The target is a carboxypeptidase regulatory-like domain-containing protein from Gammaproteobacteria. The site is a patch of strands and adjoining loops, with exposed hydrophobic side chains among polar and basic ones, and the binder is a nanobody (VHH).

Target sequence: MNFPVKATFAAATLMLLAGCSGVEIKGVVRDKPTGNPISSATVSVGKESTATDAMGSYTLEVSDTDQAMIVNAPGYFLYTKTIGKDTINDIDLMPRE

Starting nanobody: QVQLQESGGGLVQAGGSLRLSCTTSGRISSKAQLSWFRQAPGEEREFVGAIRVSDGSTYYADSVKGRFTISRDNAKNTFYLQMNSLKTEDTAVYYCAALNPDPARPGGYLVYWGQGTQVTVSS

Predicted starting complex, target first:
């Protein structure tokens, strides 16, 4: 009985997909009234997304700059902008009252 | 798929008023946000204001707060931008937009734009 378990995982071709075609964007997401960082925010461009860390910081590699940036956090209005030439995009979210 | 169409743009004197309409087709989620933007020649598209579908809450850019009001008529699938006390610097192409949840990506959104309507404020 053959067990072809040994070396059949050689198809690790994902290494060639290093995202050299993308533009890296980064910044900080803050509560507009207080300036405090928001650690619960999702930053999306098209199909790519990330979440802010404890300091409100994000980094996202973007391959489709025709898509708008959308920032979402619970309790806040959605934020959107077109992606400009700047790689640093700091975002101020307005809470819903 | 959502489609949006603006109407109501035109020429108006400074100090005057104008009401823009945005008619939507397709499904608008209860979690969606409906928004107005504007773009003057040579400028980037600028946020004007938004209304949240779920609760009708509104938010405006500082440059228009107190002069512009967003409202919605669910029965007509239409939301509005009432612009009062217009200034020449309000001259722009105005776009409506819908930010609708993307069912394929939890927490993700898709943005849909209208074609734009010209507003010209003359002195």
């Amino acid at each position: 009985m053959n067990f072809p378990v040994k070396a059949t995982f050689a198809a690790a071709t994902l290494m060639l997909l290093a995202g050299c075609s993308g533009v890296e964007i980064k910044g900080v997401v803050r509560d507009k009234p207080t300036g405090n960082p928001i650690s619960s925010a999702t930053v999306s461009v098209g199909k790519e997304s990330t979440a802010t860390d404890a300091m409100g910081s994000y980094t996202l590699e973007v391959s489709d700059t025709d898509q708008a940036m959308i920032v979402n956090a619970p309790g806040y209005f959605l934020y959107t902008k077109t992606i400009g030439k700047d790689t640093i995009n700091d975002i101020d979210l307005m809470p819903r009252e | 798929q959502v489609q949006l169409q603006e109407s109501g743009g035109g020429l108006v004197q400074a100090g005057g008023s104008l009401r823009l309409s945005c008619t939507t087709s397709g499904r608008i989620s209860s979690k969606a946000q409906l928004s107005w933007f504007r773009q003057a020649p040579g400028e980037e598209r600028e946020f004007v204001g938004a209304i949240r579908v779920s609760d009708g809450s509104t938010y405006y850019a500082d440059s228009v707060k107190g002069r512009f009001t967003i409202s919605r008529d669910n029965a007509k699938n239409t939301f509005y931008l009432q612009m009062n006390s217009l200034k020449t610097e309000d001259t722009a192409v105005y776009y409506c937009a819908a930010l609708n949840p993307d069912p394929a990506r939890p927490g993700g959104y898709l943005v849909y734009w209208g074609q734009g309507t010209q507003v010209t404020v003359s002195s």

Every structure and outcome here is a model's prediction, and none is an experimental measurement. Numbering runs sequentially along each chain, without an antibody scheme. Each round changes the nanobody and is compared with the parent sequence, the best design up to that point.

At the start, binder Q33 in CDR1 lies against target F77 and L78 and hydrogen-bonds to the L78 backbone. In CDR2, S57 and Y59 meet target F77, and R52 sits beside target R96. In CDR3, L99, Y109 and V111 together cover target I70, L78 and T80, while R105 hydrogen-bonds to the backbone of target G46. Framework F37 also rests on target T80.

Round 1 tries Y59K+R105Q, which is computed to be strongly unfavorable. In the parent sequence, the Y59 ring lies on target F77 and M94, and R105 reaches the target backbone. Lysine puts a charge against a nonpolar surface, and glutamine has less reach than arginine. Either could matter, but the model cannot place this variant reliably, so its contacts are unknown.

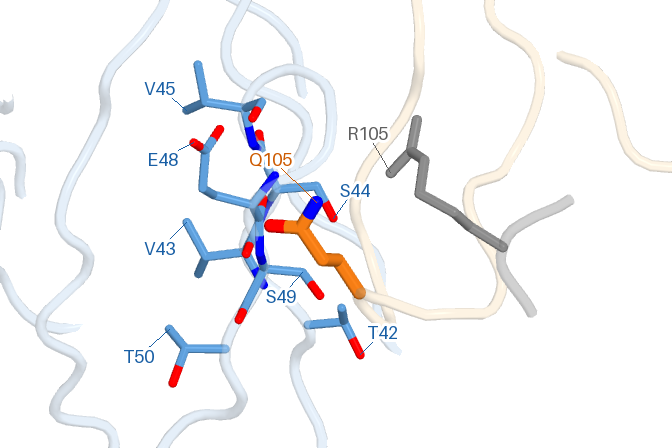
R105Q, overlaid on the earlier design's pose, with the old side chain gray, the new one orange and target residues including S44, V45 and E48 blue. Dashes in these pictures mark polar contacts in a single prediction; the text goes by what most predictions agree on, which may be fewer bonds.

In round 2, R105E+Y109L underperforms in silico by a wide margin. Within CDR3, it reverses the charge of the residue bonded to target G46 and removes the ring covering target I70 and L78. Glutamate cannot donate a side-chain hydrogen bond as arginine does, a plausible cost, though no dependable complex emerges to check.

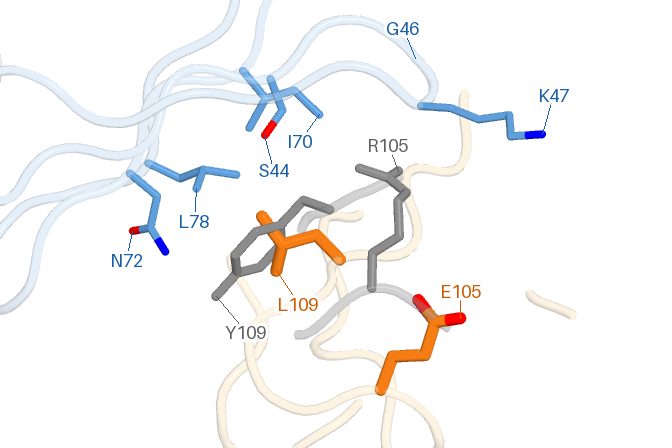
Y109L and R105E with target G46, K47, I70, N72 and L78.

Round 3, L99I+G108L+L110P, is inferior by the score. Beforehand, binder L99 contacts target L78 and T80, G108 has no consistent partner, and L110 grazes target I70. The variant's placement is uncertain. Replacing a glycine and adding a proline both restrict the backbone and might reshape CDR3, but this round cannot separate the changes.

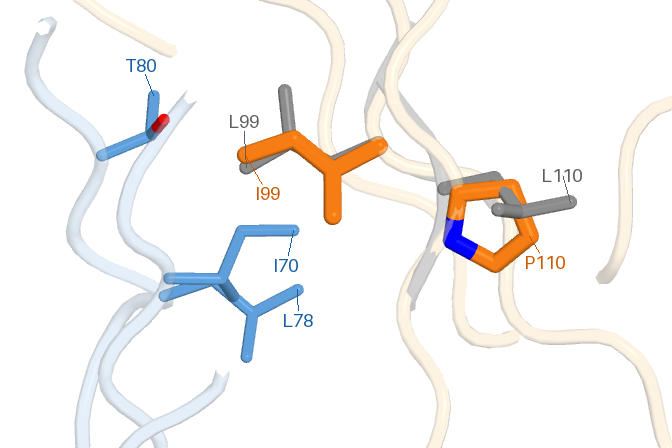
L99I and L110P beside target I70, L78 and T80.

With Y59W+G107T+Y109V in round 4, the nanobody is much less likely to bind, by the model. The ring facing target F77 and M94 grows, the ring on target I70 and L78 gives way to a short branched side chain, and a CDR3 glycine skimming target N72 gains bulk. The docking is unreliable, so a poorer shape match is only a guess.

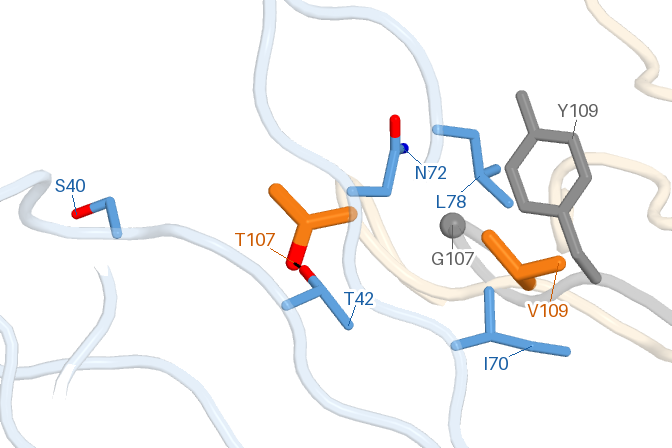
Y109V and G107T near target T42, I70, N72 and L78.

Round 5 introduces R52S+L99I+G108L and is computed to be strongly favorable. Binder R52 holds a positive charge close to target R96, whereas S52 only brushes target F77 and R96, which probably relieves repulsion. I99 keeps the contacts with target L78 and T80, and L108 reaches target S49, where glycine offers no side chain. Binder Y59 also gains a hydrogen bond to target K32.

Both CDR3 changes appear in round 3 as well, so the contrast points to adding R52S, omitting L110P, or both. What I99 and L108 each contribute remains open. All three changes carry forward into the new parent sequence.

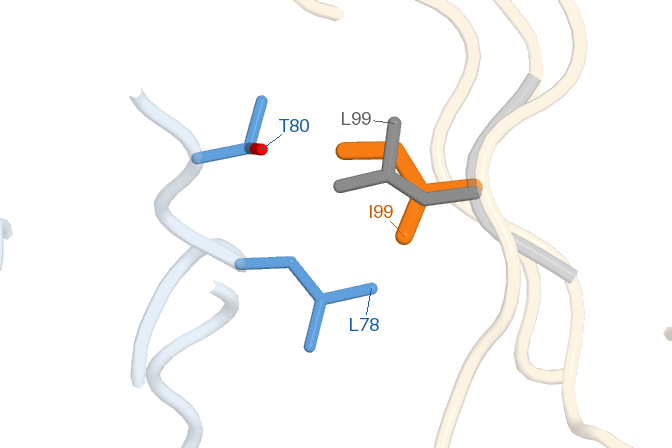
L99I against target L78 and T80.

Round 6 tests S52L+L110T, which comes out about level by the score. L52 makes fuller contact with target F77 and R96 than serine does, and T110 grazes target I70 just as leucine does. Unless the effects cancel, both positions seem to have some latitude, consistent with charge mattering more than size at 52. The parent sequence stays.

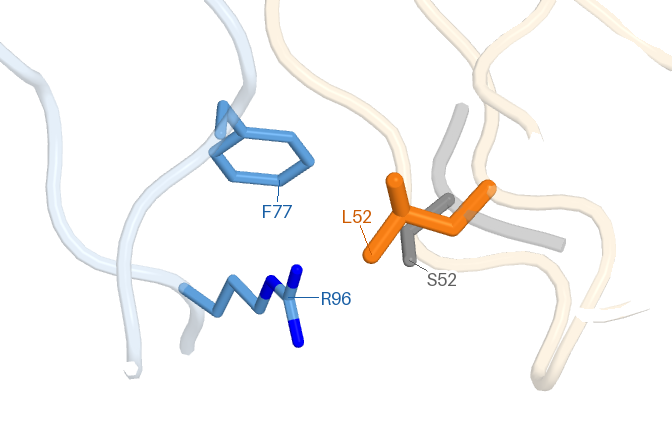
S52L next to target F77 and R96.

In round 7, K31Q+P101K outperforms the parent sequence in silico. Binder position 31 in CDR1 makes only glancing contact with target L78 before and after, and position 101 in CDR3 has no consistent target contact either way. The contacts do not explain the gain; an effect on loop conformation is possible. Both changes join the parent sequence.

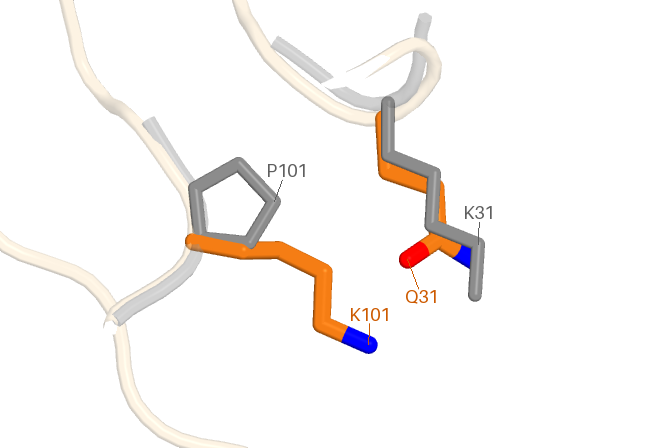
K31Q and P101K, with no target residue near enough to draw.

Round 8, S57G+R105S+Y109W, is far inferior by the score. Without a side chain, binder position 57 nearly loses target F77, and S105 drops the hydrogen bond to target G46. W109 still covers target I70 and L78 but misses N72, which Y109 now reaches in the parent sequence. A new contact between binder V111 and target A68 apparently cannot offset these losses.

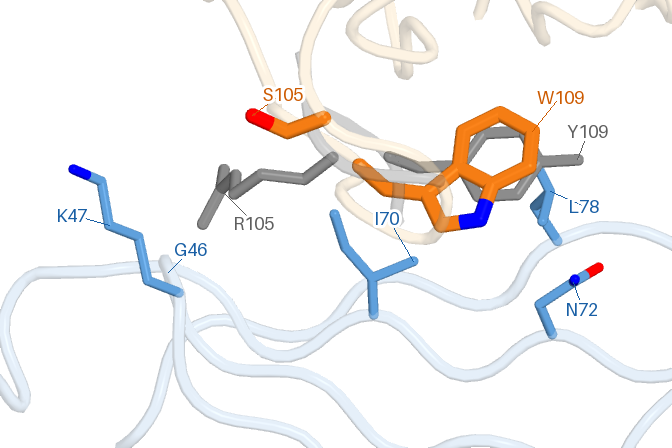
Y109W and R105S with target G46, K47, I70, N72 and L78.

Q31N+L108D, in round 9, leaves the nanobody much less likely to bind, by the model. Binder Q31 only skims target L78, while L108 rests on target S49. Aspartate is costly to shield from water and may suit that contact poorly, but the variant has no trustworthy placement and Q31N could contribute.

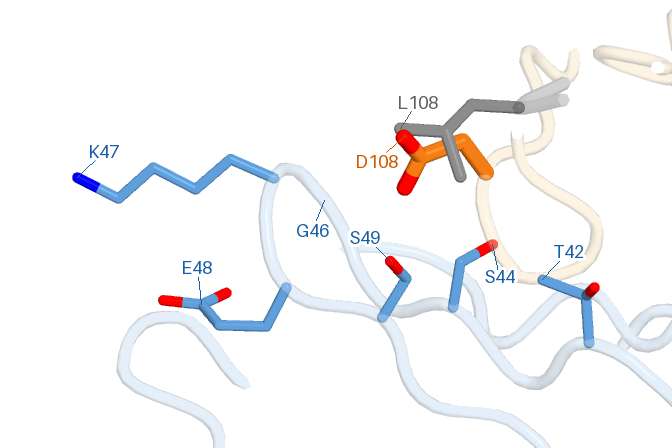
L108D, overlaid on the earlier design's pose, near target S44, K47, E48 and S49.

Round 10 combines S52Q+I99R+Y109R and underperforms heavily in silico. Binder S52 is peripheral, but I99 now contacts target I70, L78 and T80, and Y109 shares I70 and L78. The model finds no convincing arrangement for the variant. Placing charged arginines over the hydrophobic center of the site is the likeliest explanation.

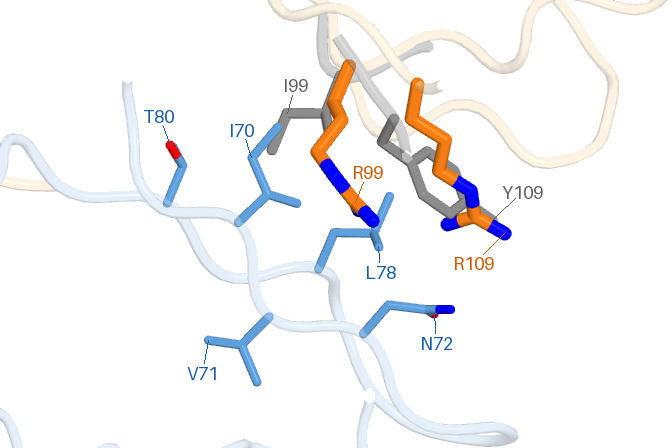
I99R and Y109R, overlaid on the earlier design's pose, with target I70, N72, L78 and T80.

For round 11, Y59W+G107Q is computed to be very unfavorable. W59 still lies on target F77 and M94, but the tyrosine hydroxyl is gone and so is the hydrogen bond to target K32. Q107 loses glycine's light touch on target N72, and the unchanged binder R105 lets go of target G46. That indirect loss suggests a shift in CDR3.

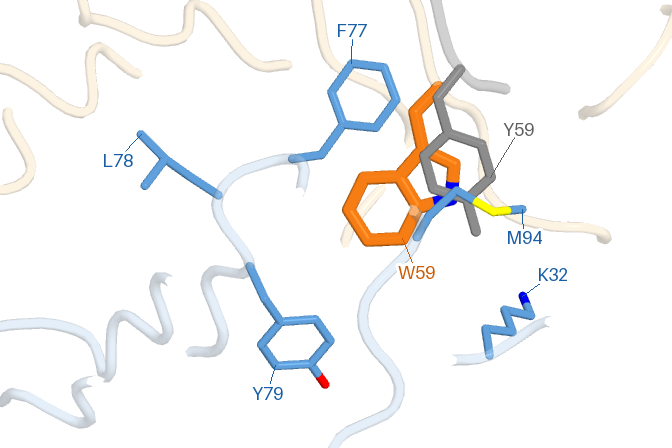
Y59W among target K32, F77, L78 and M94.

Round 12 makes D55E+S57A+Y109L, and the result is markedly inferior by the score. In the parent sequence, D55 in CDR2 forms a salt bridge with target R96, and E55 keeps it. A57 still meets target F77, L109 still meets target I70, N72 and L78, and binder V111 adds target A68. These contacts leave the drop unexplained, although leucine may fit the same neighbors less closely than a flat ring.

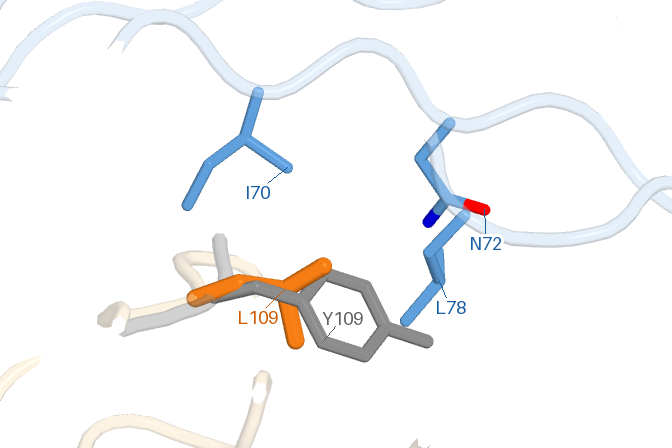
Y109L over target I70, N72 and L78.

In round 13, Q33M+Y59M+R105W is far less likely to bind, by the model. Each original residue makes a hydrogen bond: Q33 to the target L78 backbone, Y59 to target K32, and R105 to the target G46 backbone. The more hydrophobic replacements are unlikely to reproduce those bonds, though the predicted complex is too uncertain to read.

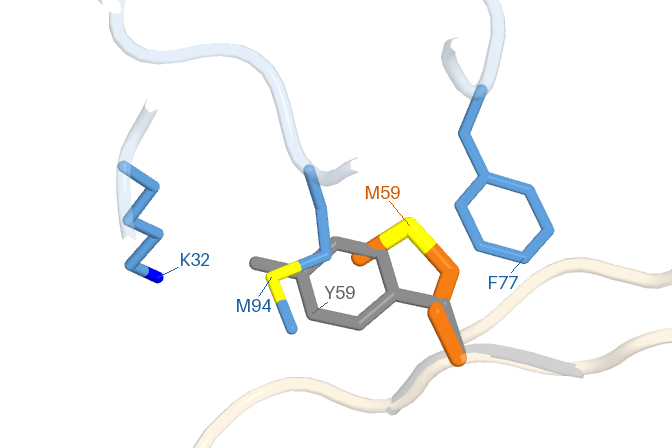
Y59M, overlaid on the earlier design's pose, beside target K32, F77 and M94.

Round 14 brings S29F+N100Q+L110F, which underperforms sharply in silico. Binder positions 29 in CDR1 and 100 in CDR3 have no lasting target contact before or after. F110 trades a faint contact with target I70 for a seat against target G46, while binder R105 loses its bond to that same glycine. The ring may be crowding out the arginine.

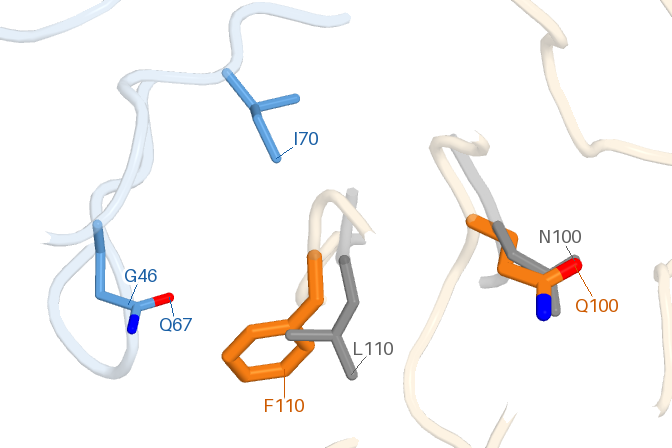
L110F and N100Q with target G46, Q67 and I70.

D55N+S57D, in round 15, is computed to be highly unfavorable. The pair moves a negative charge two places along CDR2. Neutral N55 loses the salt bridge to target R96, and D57 stays against target F77 without replacing it. The acid seems useful where it can pair with arginine and poorly suited to an aromatic surface.

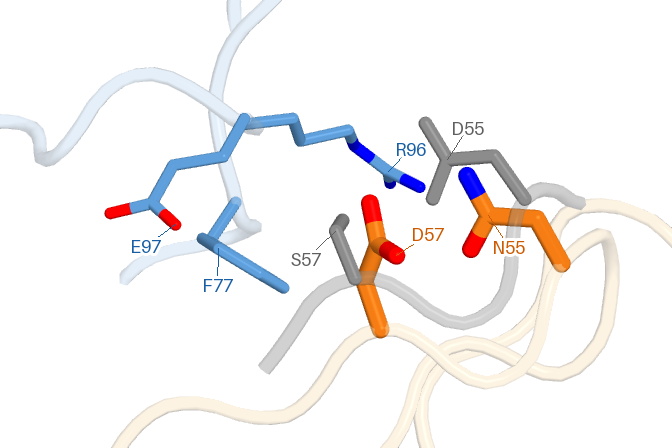
S57D and D55N near target F77, R96 and E97.

Round 16 tries D55Y+G107F and is much inferior by the score. Y55 leans on target R96 but cannot form a salt bridge. F107 loses the slight contact with target N72, and binder R105 again releases target G46. The echo of round 11 suggests that G107 permits a loop shape that positions R105.

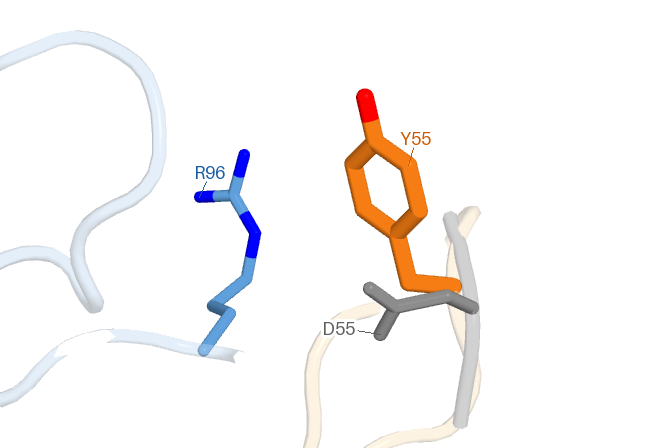
D55Y beside target R96.

In round 17, T58L+I99F+R105Q underperforms in silico. Binder position 58 in CDR2 only brushes target F77 with either residue. F99 keeps target L78 and T80, but both it and binder Y109 lose target I70, perhaps because the larger ring disturbs their fit. Q105 gives up the bond to target G46 and just skims K47. Binder S57 gains contact with target R96, apparently too little to compensate.

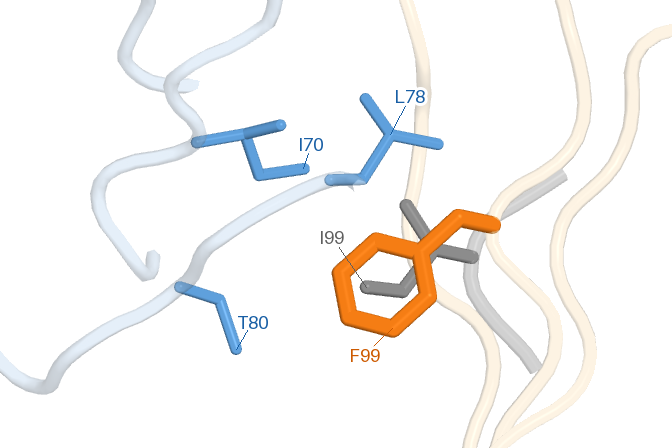
I99F with target I70, L78 and T80.

Round 18, N100Q+A104R, gives a design much less likely to bind, by the model. Neither CDR3 position consistently touches the target in the parent sequence, and the variant cannot be placed with confidence, so contacts offer no explanation. N100Q also appears in round 14, which hints at a role in loop shape without isolating it.

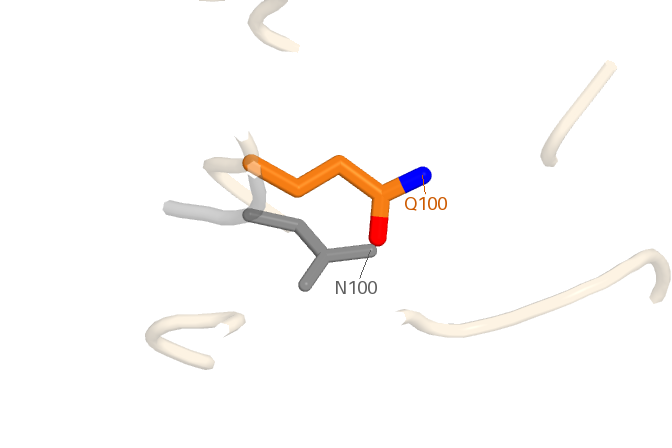
N100Q, with no target residue within drawing range.

Round 19 tests S57L+Y59W, which is computed to be strongly unfavorable. Both new side chains contact target F77, and W59 keeps target M94, but the bond to target K32 disappears again. Binder Q33 loses target F77, possibly through crowding. Binder S52 gains a hydrogen bond to target R96 and framework R45 meets target T82, while framework E44 comes near the like charge of target D86. The parent sequence stays.

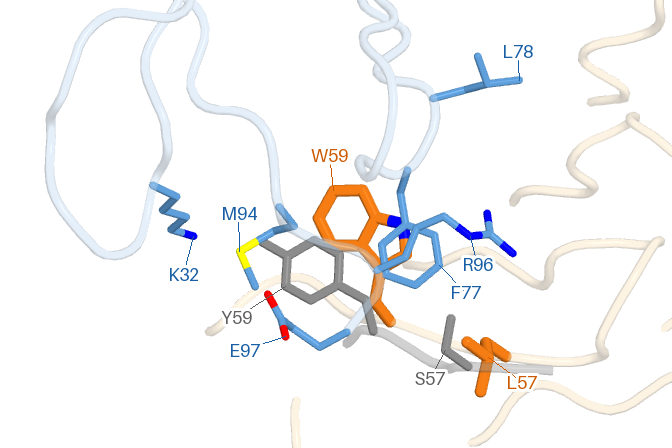
Y59W and S57L with target K32, F77, M94 and R96.

The best design overall is the one from round 7, carrying K31Q+R52S+L99I+P101K+G108L. It far outperforms the starting nanobody in silico, and its predicted interface is moderately confident.

Final sequence: QVQLQESGGGLVQAGGSLRLSCTTSGRISSQAQLSWFRQAPGEEREFVGAISVSDGSTYYADSVKGRFTISRDNAKNTFYLQMNSLKTEDTAVYYCAAINKDPARPGLYLVYWGQGTQVTVSS

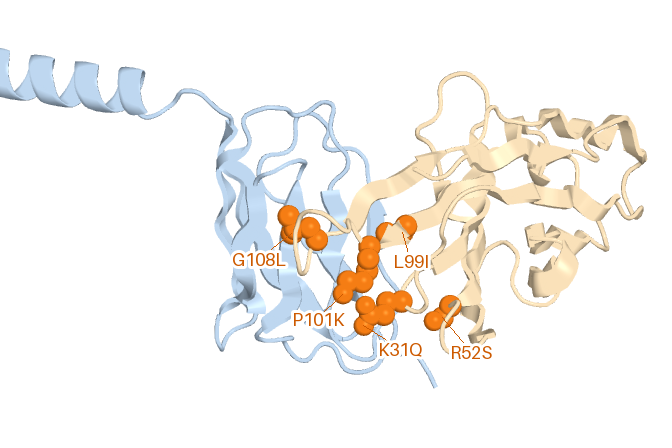
The whole final complex, with the target pale blue, the binder pale orange and side chains that differ from the start as orange spheres.

The predictions favor a binder that covers the target's hydrophobic patch with closely fitted side chains. Aliphatic I99 and V111, aromatic Y109 and framework F37 share target I70, L78 and T80, while Q33, a small S57 and Y59 surround target F77. Nonpolar L108 extends the contact to target S49. Around this packing, the favored design keeps specific polar links: glutamine 33 to the target L78 backbone, aspartate 55 to target R96, tyrosine 59 to target K32, and arginine 105 to the target G46 backbone, probably helped by glycine at 107. Position 52 appears to suit a neutral serine or leucine, and 110 accepts leucine or threonine.

The predictions disfavor positive charge beside target R96, charged residues on the hydrophobic patch, added bulk at binder position 107, proline or phenylalanine at 110, and replacement of binder D55, Y59, R105 or Y109. Because every round combines changes, these preferences are inferred from patterns across variants. Loop positions with little or no target contact also deserve care, since changes there move the computed outcome in both directions.